# Reshaping a minibinder's side chains against a 2TM effector domain

The surface this binder covers is mostly nonpolar: a target helix lined with phenylalanine, leucine, isoleucine, valine and alanine, with a short loop at its start that offers a tyrosine ring and backbone groups for hydrogen bonding. It belongs to a SMODS and SLOG-associating 2TM effector domain-containing protein from Gammaproteobacteria.

Target sequence: MYQNRYWNQLKELKVHVFYLQNYAVQQQQYDQWINIFLAVTSSTSIAAWAVWKDYQFAWALIIAASQVITAVKPLLPYRKRMAALNSLGDEISKLSLSSERDWYFVAEGKWTEEEIHKRWSDLKEKSFAAERKCLSGIALPKNRSALEKAQEEADLYLESTYQ

The binder is a three-helix protein of 65 residues.

Starting design: SKELKKEVAELLDTLKEILSPYSDNEEWFKSVAEALKKAAKDANEKDLKIGIKILKKLIKIFKNI

Predicted complex (target, then binder):
Amino acid sequence: MYQNRYWNQLKELKVHVFYLQNYAVQQQQYDQWINIFLAVTSSTSIAAWAVWKDYQFAWALIIAASQVITAVKPLLPYRKRMAALNSLGDEISKLSLSSERDWYFVAEGKWTEEEIHKRWSDLKEKSFAAERKCLSGIALPKNRSALEKAQEEADLYLESTYQ
Amino acid sequence: SKELKKEVAELLDTLKEILSPYSDNEEWFKSVAEALKKAAKDANEKDLKIGIKILKKLIKIFKNI
Repeated sequence: MYQNRYWNQLKELKVHVFYLQNYAVQQQQYDQWINIFLAVTSSTSIAAWAVWKDYQFAWALIIAASQVITAVKPLLPYRKRMAALNSLGDEISKLSLSSERDWYFVAEGKWTEEEIHKRWSDLKEKSFAAERKCLSGIALPKNRSALEKAQEEADLYLESTYQ
Repeated sequence: SKELKKEVAELLDTLKEILSPYSDNEEWFKSVAEALKKAAKDANEKDLKIGIKILKKLIKIFKNI
């Protein structure tokens, strides 16, 4: 019973690692698209104006949006979220790898049920502490697409690694 | 058209409300809004339709910040 509980925790840690990675990549993509947009609107305005002479309102709106985004860019949450996700991802990755290393002792019957429970509890406490530390003061909405992808990735990894 | 210009005005007001927590500089927002209103006045129907699409996308983007 404790062996299965440990395995479920190991699986959950691996899902968590992929989730944080996928979420961080998504936040980085938002930041990149903003920077690309600002570069395009600043560098091609003369050429775009010549092509879009009949679309003066649409172009004025794009330039105005570019200036608004530039003014509020430091307040956008994507960079702060990326930093928190990467920091937590590092901590959870360490716990995930450690749990996989110790799976040998659990699966081969080298540990008693008490030792398995103690390790399970230790990993749970460290995971909770890492979340509190890394996500303090951060609003991190649930990311369903990142989670669904992470579950598939974890399943593939565990199937190929442990069969 | 008069209906398209009304929709543009409504979308600009919506965007202004969404951005109000970030606007420490009301004079700057007022200046941008006046410039956009002036540009919309002279815009043809095709330009206004594209502008409406852009405004709706901007509203969605800034709501999800």

All structures and binding outcomes here are computer predictions, with nothing measured. Each step edits the working design, the best so far, and is compared with it.

## Step 1: Y22->F/L48->N

Q: Binder Y22, in helix 1, lies against target V72 and L75, while L48, in helix 3, meets target F57. What follows from Y22->F/L48->N?

A: The pair is predicted to weaken binding and is dropped. No reliable pose emerges. A polar amide may be a poor neighbour for the target's F57 ring, though the lost tyrosine hydroxyl could also matter.

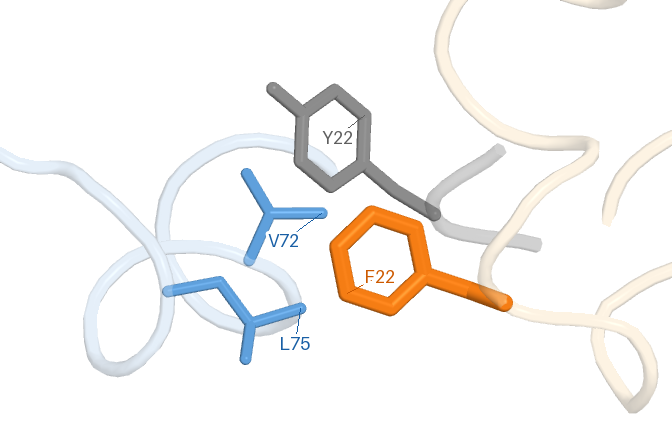
Y22->F overlaid on the earlier pose near target V72 and L75, with the old side chain gray, the new one orange and target residues blue. The close-ups each come from a single predicted structure, whose polar contacts are dashed; some don't hold up in repeat predictions, and the text doesn't count them.

## Step 2: A43->V/I65->R

Q: Binder A43, in a loop, touches target F57, and the terminal I65 touches target L76. How does A43->V/I65->R fare?

A: Predicted binding weakens sharply, so neither is kept. The binder's placement becomes uncertain. Valine may crowd the ring, or charged arginine may suit the leucine poorly.

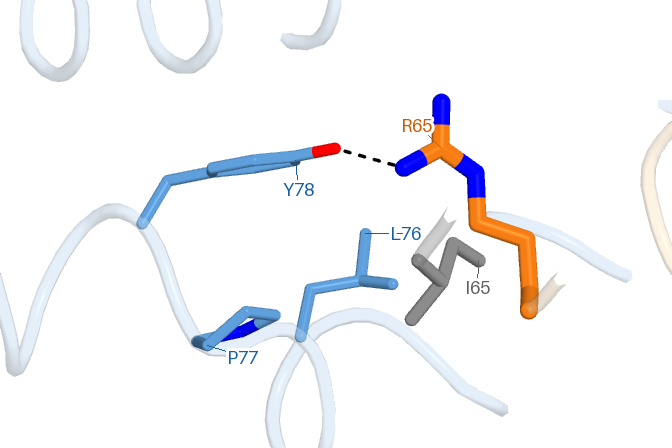
I65->R beside target L76, P77 and Y78.

## Step 3: V8->L

Q: Binder V8 reaches target F57 from helix 1. What does the extra carbon of V8->L do?

A: It is predicted to weaken binding, and valine stays. Leucine still meets target F57, but binder I54 loses target A58, suggesting that the longer side chain nudges the helices out of position.

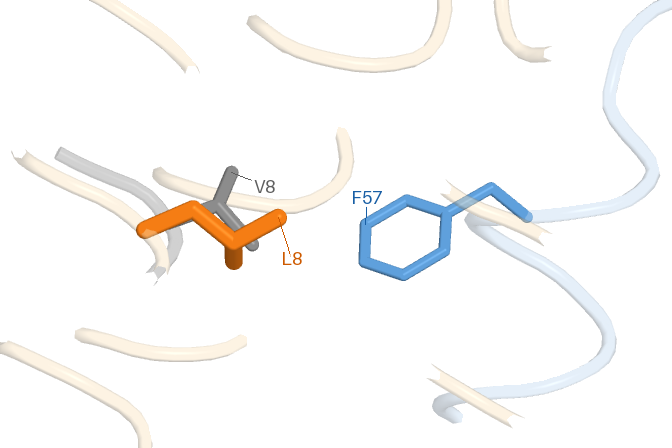
V8->L next to target F57.

## Step 4: L48->I

Q: Binder L48 also borders target F57. Does the branching change in L48->I matter?

A: Predicted binding is essentially unchanged, and the working design retains leucine. Isoleucine makes the same contact, so either nonpolar shape seems to serve.

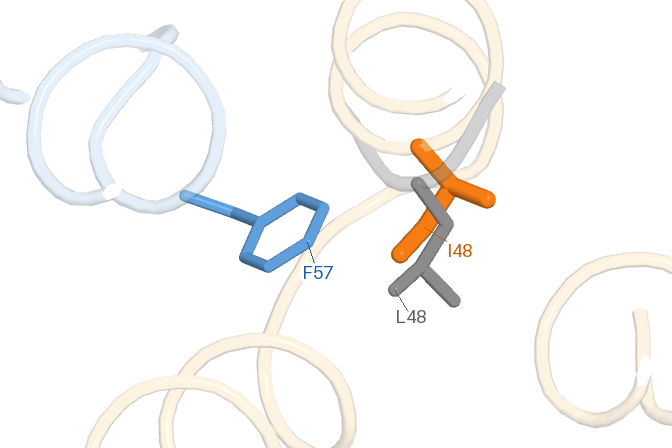
L48->I next to target F57.

## Step 5: Y22->M/L36->Q/A39->I

Q: Binder Y22 covers target V72 and L75. In helix 2, L36 rests on target A60, L61 and A64, and A39 on target F57. What comes of Y22->M/L36->Q/A39->I?

A: Together they are predicted to strengthen binding, and all enter the working design. M22 only grazes target L75, Q36 keeps target A60 and L61, and I39 spans target F57 and A60. Binder W28 also gains target A71. Isoleucine may fill space that alanine left open, but no replacement can be credited alone.

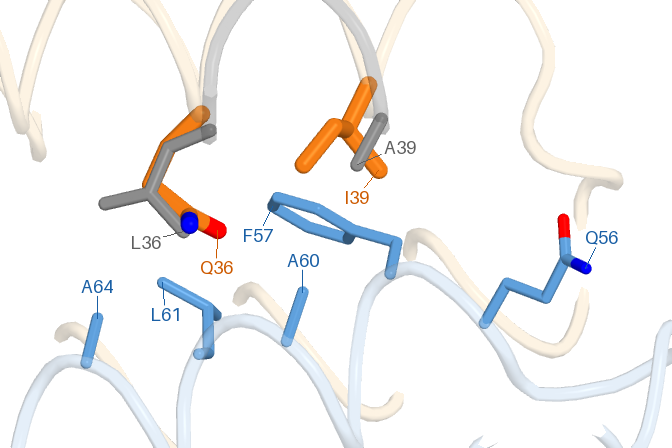
L36->Q and A39->I among target Q56, F57, A60, L61 and A64.

## Step 6: M22->N/I54->F

Q: Binder M22 brushes target L75, and I54, in helix 3, nestles among target A58, L61 and I62. What is the effect of M22->N/I54->F?

A: A large loss of binding is predicted, and the pair is discarded. There is no dependable pose to inspect. A rigid ring may not fit where isoleucine did, and asparagine brings polarity to a greasy patch.

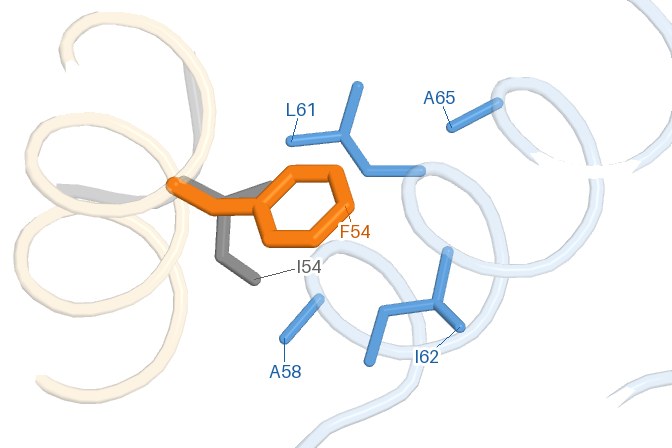
I54->F overlaid on the earlier pose, with target A58, L61, I62 and A65.

## Step 7: F29->W/D47->Y/L55->Y

Q: Binder F29, in helix 2, touches target V68. In helix 3, L55 touches target L61, while D47 lies against target Y55 and F57 and hydrogen-bonds to the backbone of target Q56, F57 and A58. What about F29->W/D47->Y/L55->Y?

A: The set is predicted to weaken binding greatly and is left behind. The complex is too uncertain to read. Aspartate is well suited to accepting hydrogen bonds from backbone NH groups at a helix's start, a role tyrosine probably cannot fill. The other enlargements may add crowding.

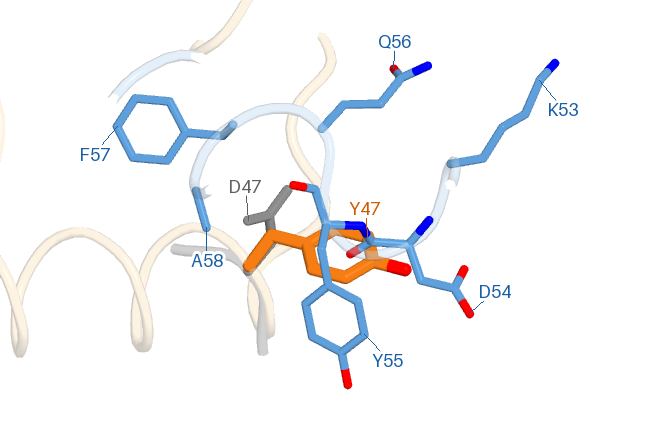
D47->Y overlaid on the earlier pose, with target K53, D54, Y55, Q56, F57 and A58.

## Step 8: A40->S/L55->E/L58->I

Q: Binder A40, in helix 2, meets target F57. In helix 3, L55 and L58 meet target L61 and A65, respectively. Where does A40->S/L55->E/L58->I lead?

A: Binding is predicted to be much weaker, and the working design stands. No pose is trustworthy. Burying glutamate's charge against leucine is a plausible cost, though the other replacements may contribute.

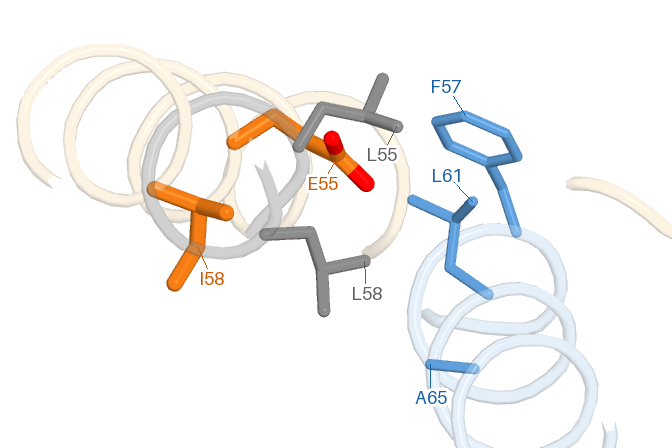
L55->E and L58->I overlaid on the earlier pose, with target F57, L61 and A65.

## Step 9: N44->Q/D47->K

Q: Binder N44, in a loop, hydrogen-bonds to the backbone of target D54, and D47 to that of target Q56, F57 and A58. How does N44->Q/D47->K turn out?

A: It is predicted to weaken binding severely and is not adopted. The binder has no well-defined placement. Lysine cannot accept hydrogen bonds as aspartate does, and glutamine may overshoot asparagine's partner.

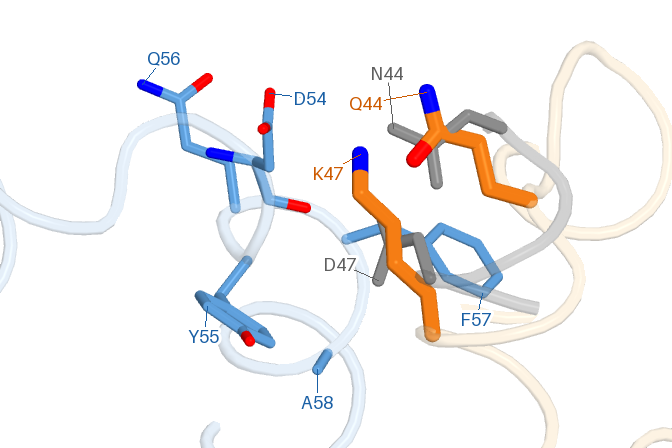
N44->Q and D47->K near target D54, Y55, Q56, F57 and A58.

## Step 10: I61->F

Q: Binder I61, late in helix 3, has no consistent contact with the target. What happens with I61->F?

A: This replacement is predicted to strengthen binding and is carried forward. The ring reaches target I34, outside the main contact helix. Phenylalanine probably covers nonpolar surface that isoleucine was too short to reach.

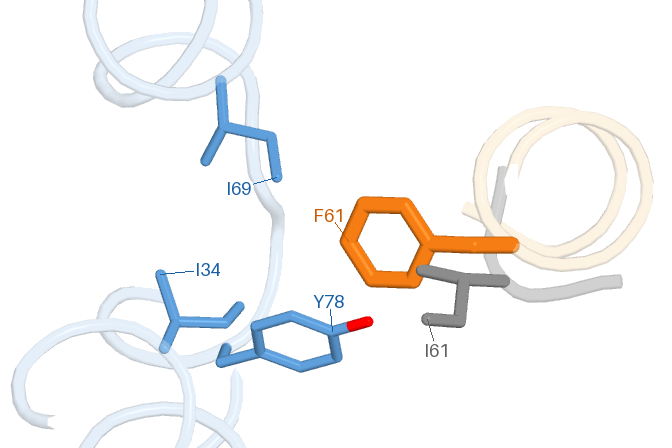
I61->F with target I34, I69 and Y78.

## Step 11: K46->F/L58->A

Q: In helix 3, binder K46 lies along target Y55 and hydrogen-bonds to it, while L58 covers target A65. What does K46->F/L58->A bring?

A: Much weaker binding is predicted, so both are set aside. Without a reliable pose, the cause is inferred: phenylalanine gives up the side-chain hydrogen bond, and alanine may leave a cavity.

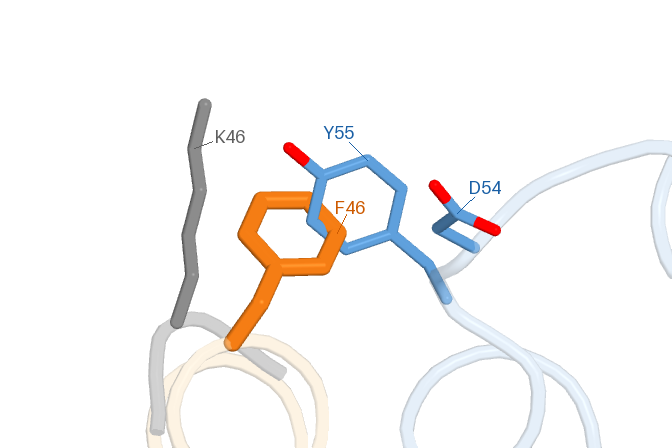
K46->F overlaid on the earlier pose, near target D54 and Y55.

## Step 12: V8->F/I39->Q/A40->S

Q: Binder V8, I39 and A40 all border target F57, and I39 also touches target A60. What results from V8->F/I39->Q/A40->S?

A: The combination is predicted to weaken binding substantially and goes no further. Its pose is unresolved. Extra bulk at binder position 8 may disturb the fit, as leucine seemed to, while glutamine and serine make the ring's surroundings more polar.

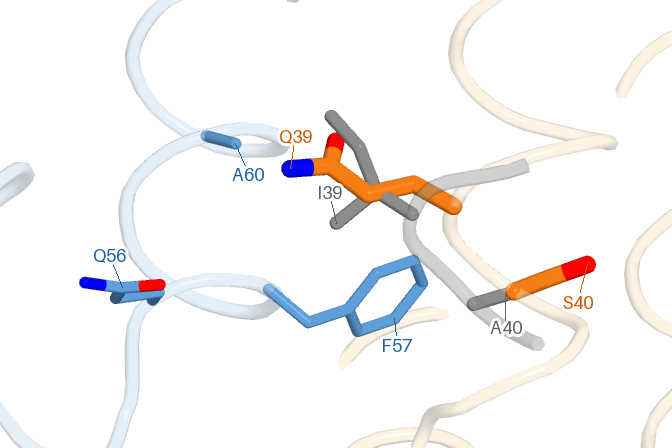
I39->Q and A40->S near target Q56, F57 and A60.

## Step 13: V32->I/I65->P

Q: Binder V32, in helix 2, skims target A64, and I65 now touches target L76 and P77. How does V32->I/I65->P compare?

A: The prediction is that it strengthens binding, and both join the working design. I32 lightly touches target A64 and V68, P65 keeps only target P77, and binder I50 picks up target A58. The fit may be slightly snugger, but these small shifts do not clearly explain the gain.

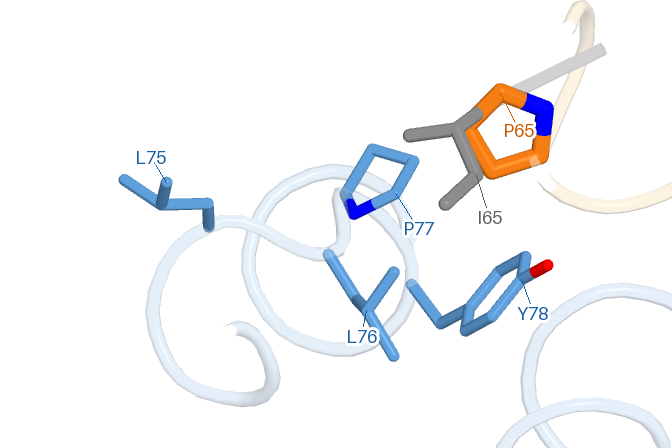
I65->P beside target L75, L76, P77 and Y78.

## Step 14: A43->F

Q: Binder A43 sits against target F57. What does a ring do here, in A43->F?

A: It is predicted to weaken binding markedly, so alanine remains. F43 makes no consistent target contact. Binder W28 loses target Q67 and A71, and Q36 loses target L61, while binder S31 gains contact with target A64 and a hydrogen bond to target Q67. The ring probably lacks room and shifts helix 2.

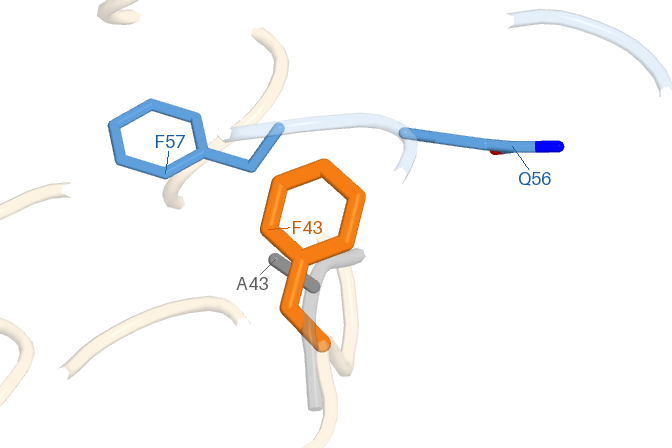
A43->F near target Q56 and F57.

## Step 15: F29->H/I32->L/L55->K

Q: Binder F29 contacts target V68, I32 grazes target A64 and V68, and L55 contacts target L61. What is the outcome of F29->H/I32->L/L55->K?

A: Predicted binding weakens steeply, and none is retained. No convincing pose forms. Histidine and lysine put polar groups against nonpolar partners, a likely cost, although binder L55 has only been changed alongside other residues.

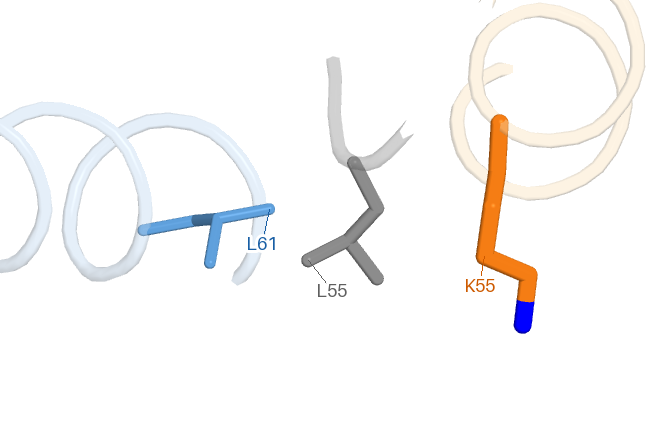
L55->K overlaid on the earlier pose, beside target L61.

## Step 16: E27->V/W28->Y/K49->R

Q: Binder W28, in helix 2, covers target Q67, V68 and A71. Neither E27 beside it nor K49 in helix 3 consistently meets the target. What does E27->V/W28->Y/K49->R change?

A: Binding is predicted to stay about level, and the working design is unchanged. Y28 only brushes target Q67 and A71, while V27 and R49 still lack lasting contacts. Tryptophan's full coverage may be dispensable, unless the other replacements offset its loss.

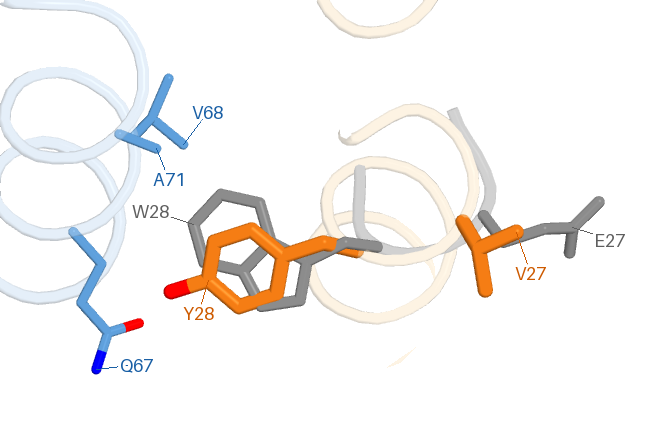
W28->Y and E27->V with target Q67, V68 and A71.

## The final design

The best design comes from step 13 and carries Y22->M/V32->I/L36->Q/A39->I/I61->F/I65->P. It is predicted to bind far more strongly than the start, with a confidently modelled interface.

Final sequence: SKELKKEVAELLDTLKEILSPMSDNEEWFKSIAEAQKKIAKDANEKDLKIGIKILKKLIKFFKNP

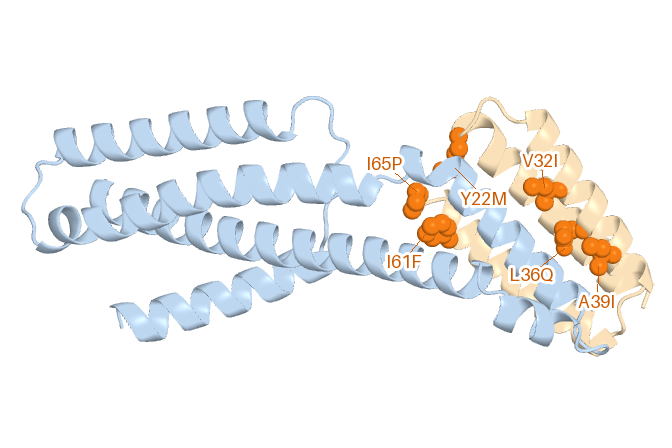
The final complex, with the target pale blue, the binder pale orange and side chains that differ from the start as orange spheres.

## What this target wants

The predictions favor a close, nonpolar enclosure for target F57, built from binder V8, I39, A40, A43 and leucine or isoleucine at 48. Enlarging binder V8 to leucine or A43 to phenylalanine is disfavored.

At the start of the target helix, they favor keeping the binder's polar anchors: N44 for the backbone of target D54, D47 for that of target Q56 to A58, and K46 alongside target Y55. The evidence here comes from combined replacements.

Along the helix, the favored design sets aliphatic I50, I54, L55 and L58 against target A58, L61, I62 and A65, and aromatic W28, F29 and F62 around target V68. Binder Q36 shows that a polar residue can fit, hydrogen-bonding to the backbone of target L61 in the final model. At the far end, binder M22 meets target V72 and P65 meets target P77. The clearest single predicted gain is the ring of binder F61, which finally touches target I34, I69 and L76.

Overall, the predictions favor adding nonpolar bulk where there is room, while avoiding crowding around target F57, charge against target L61 and loss of the backbone hydrogen bonds.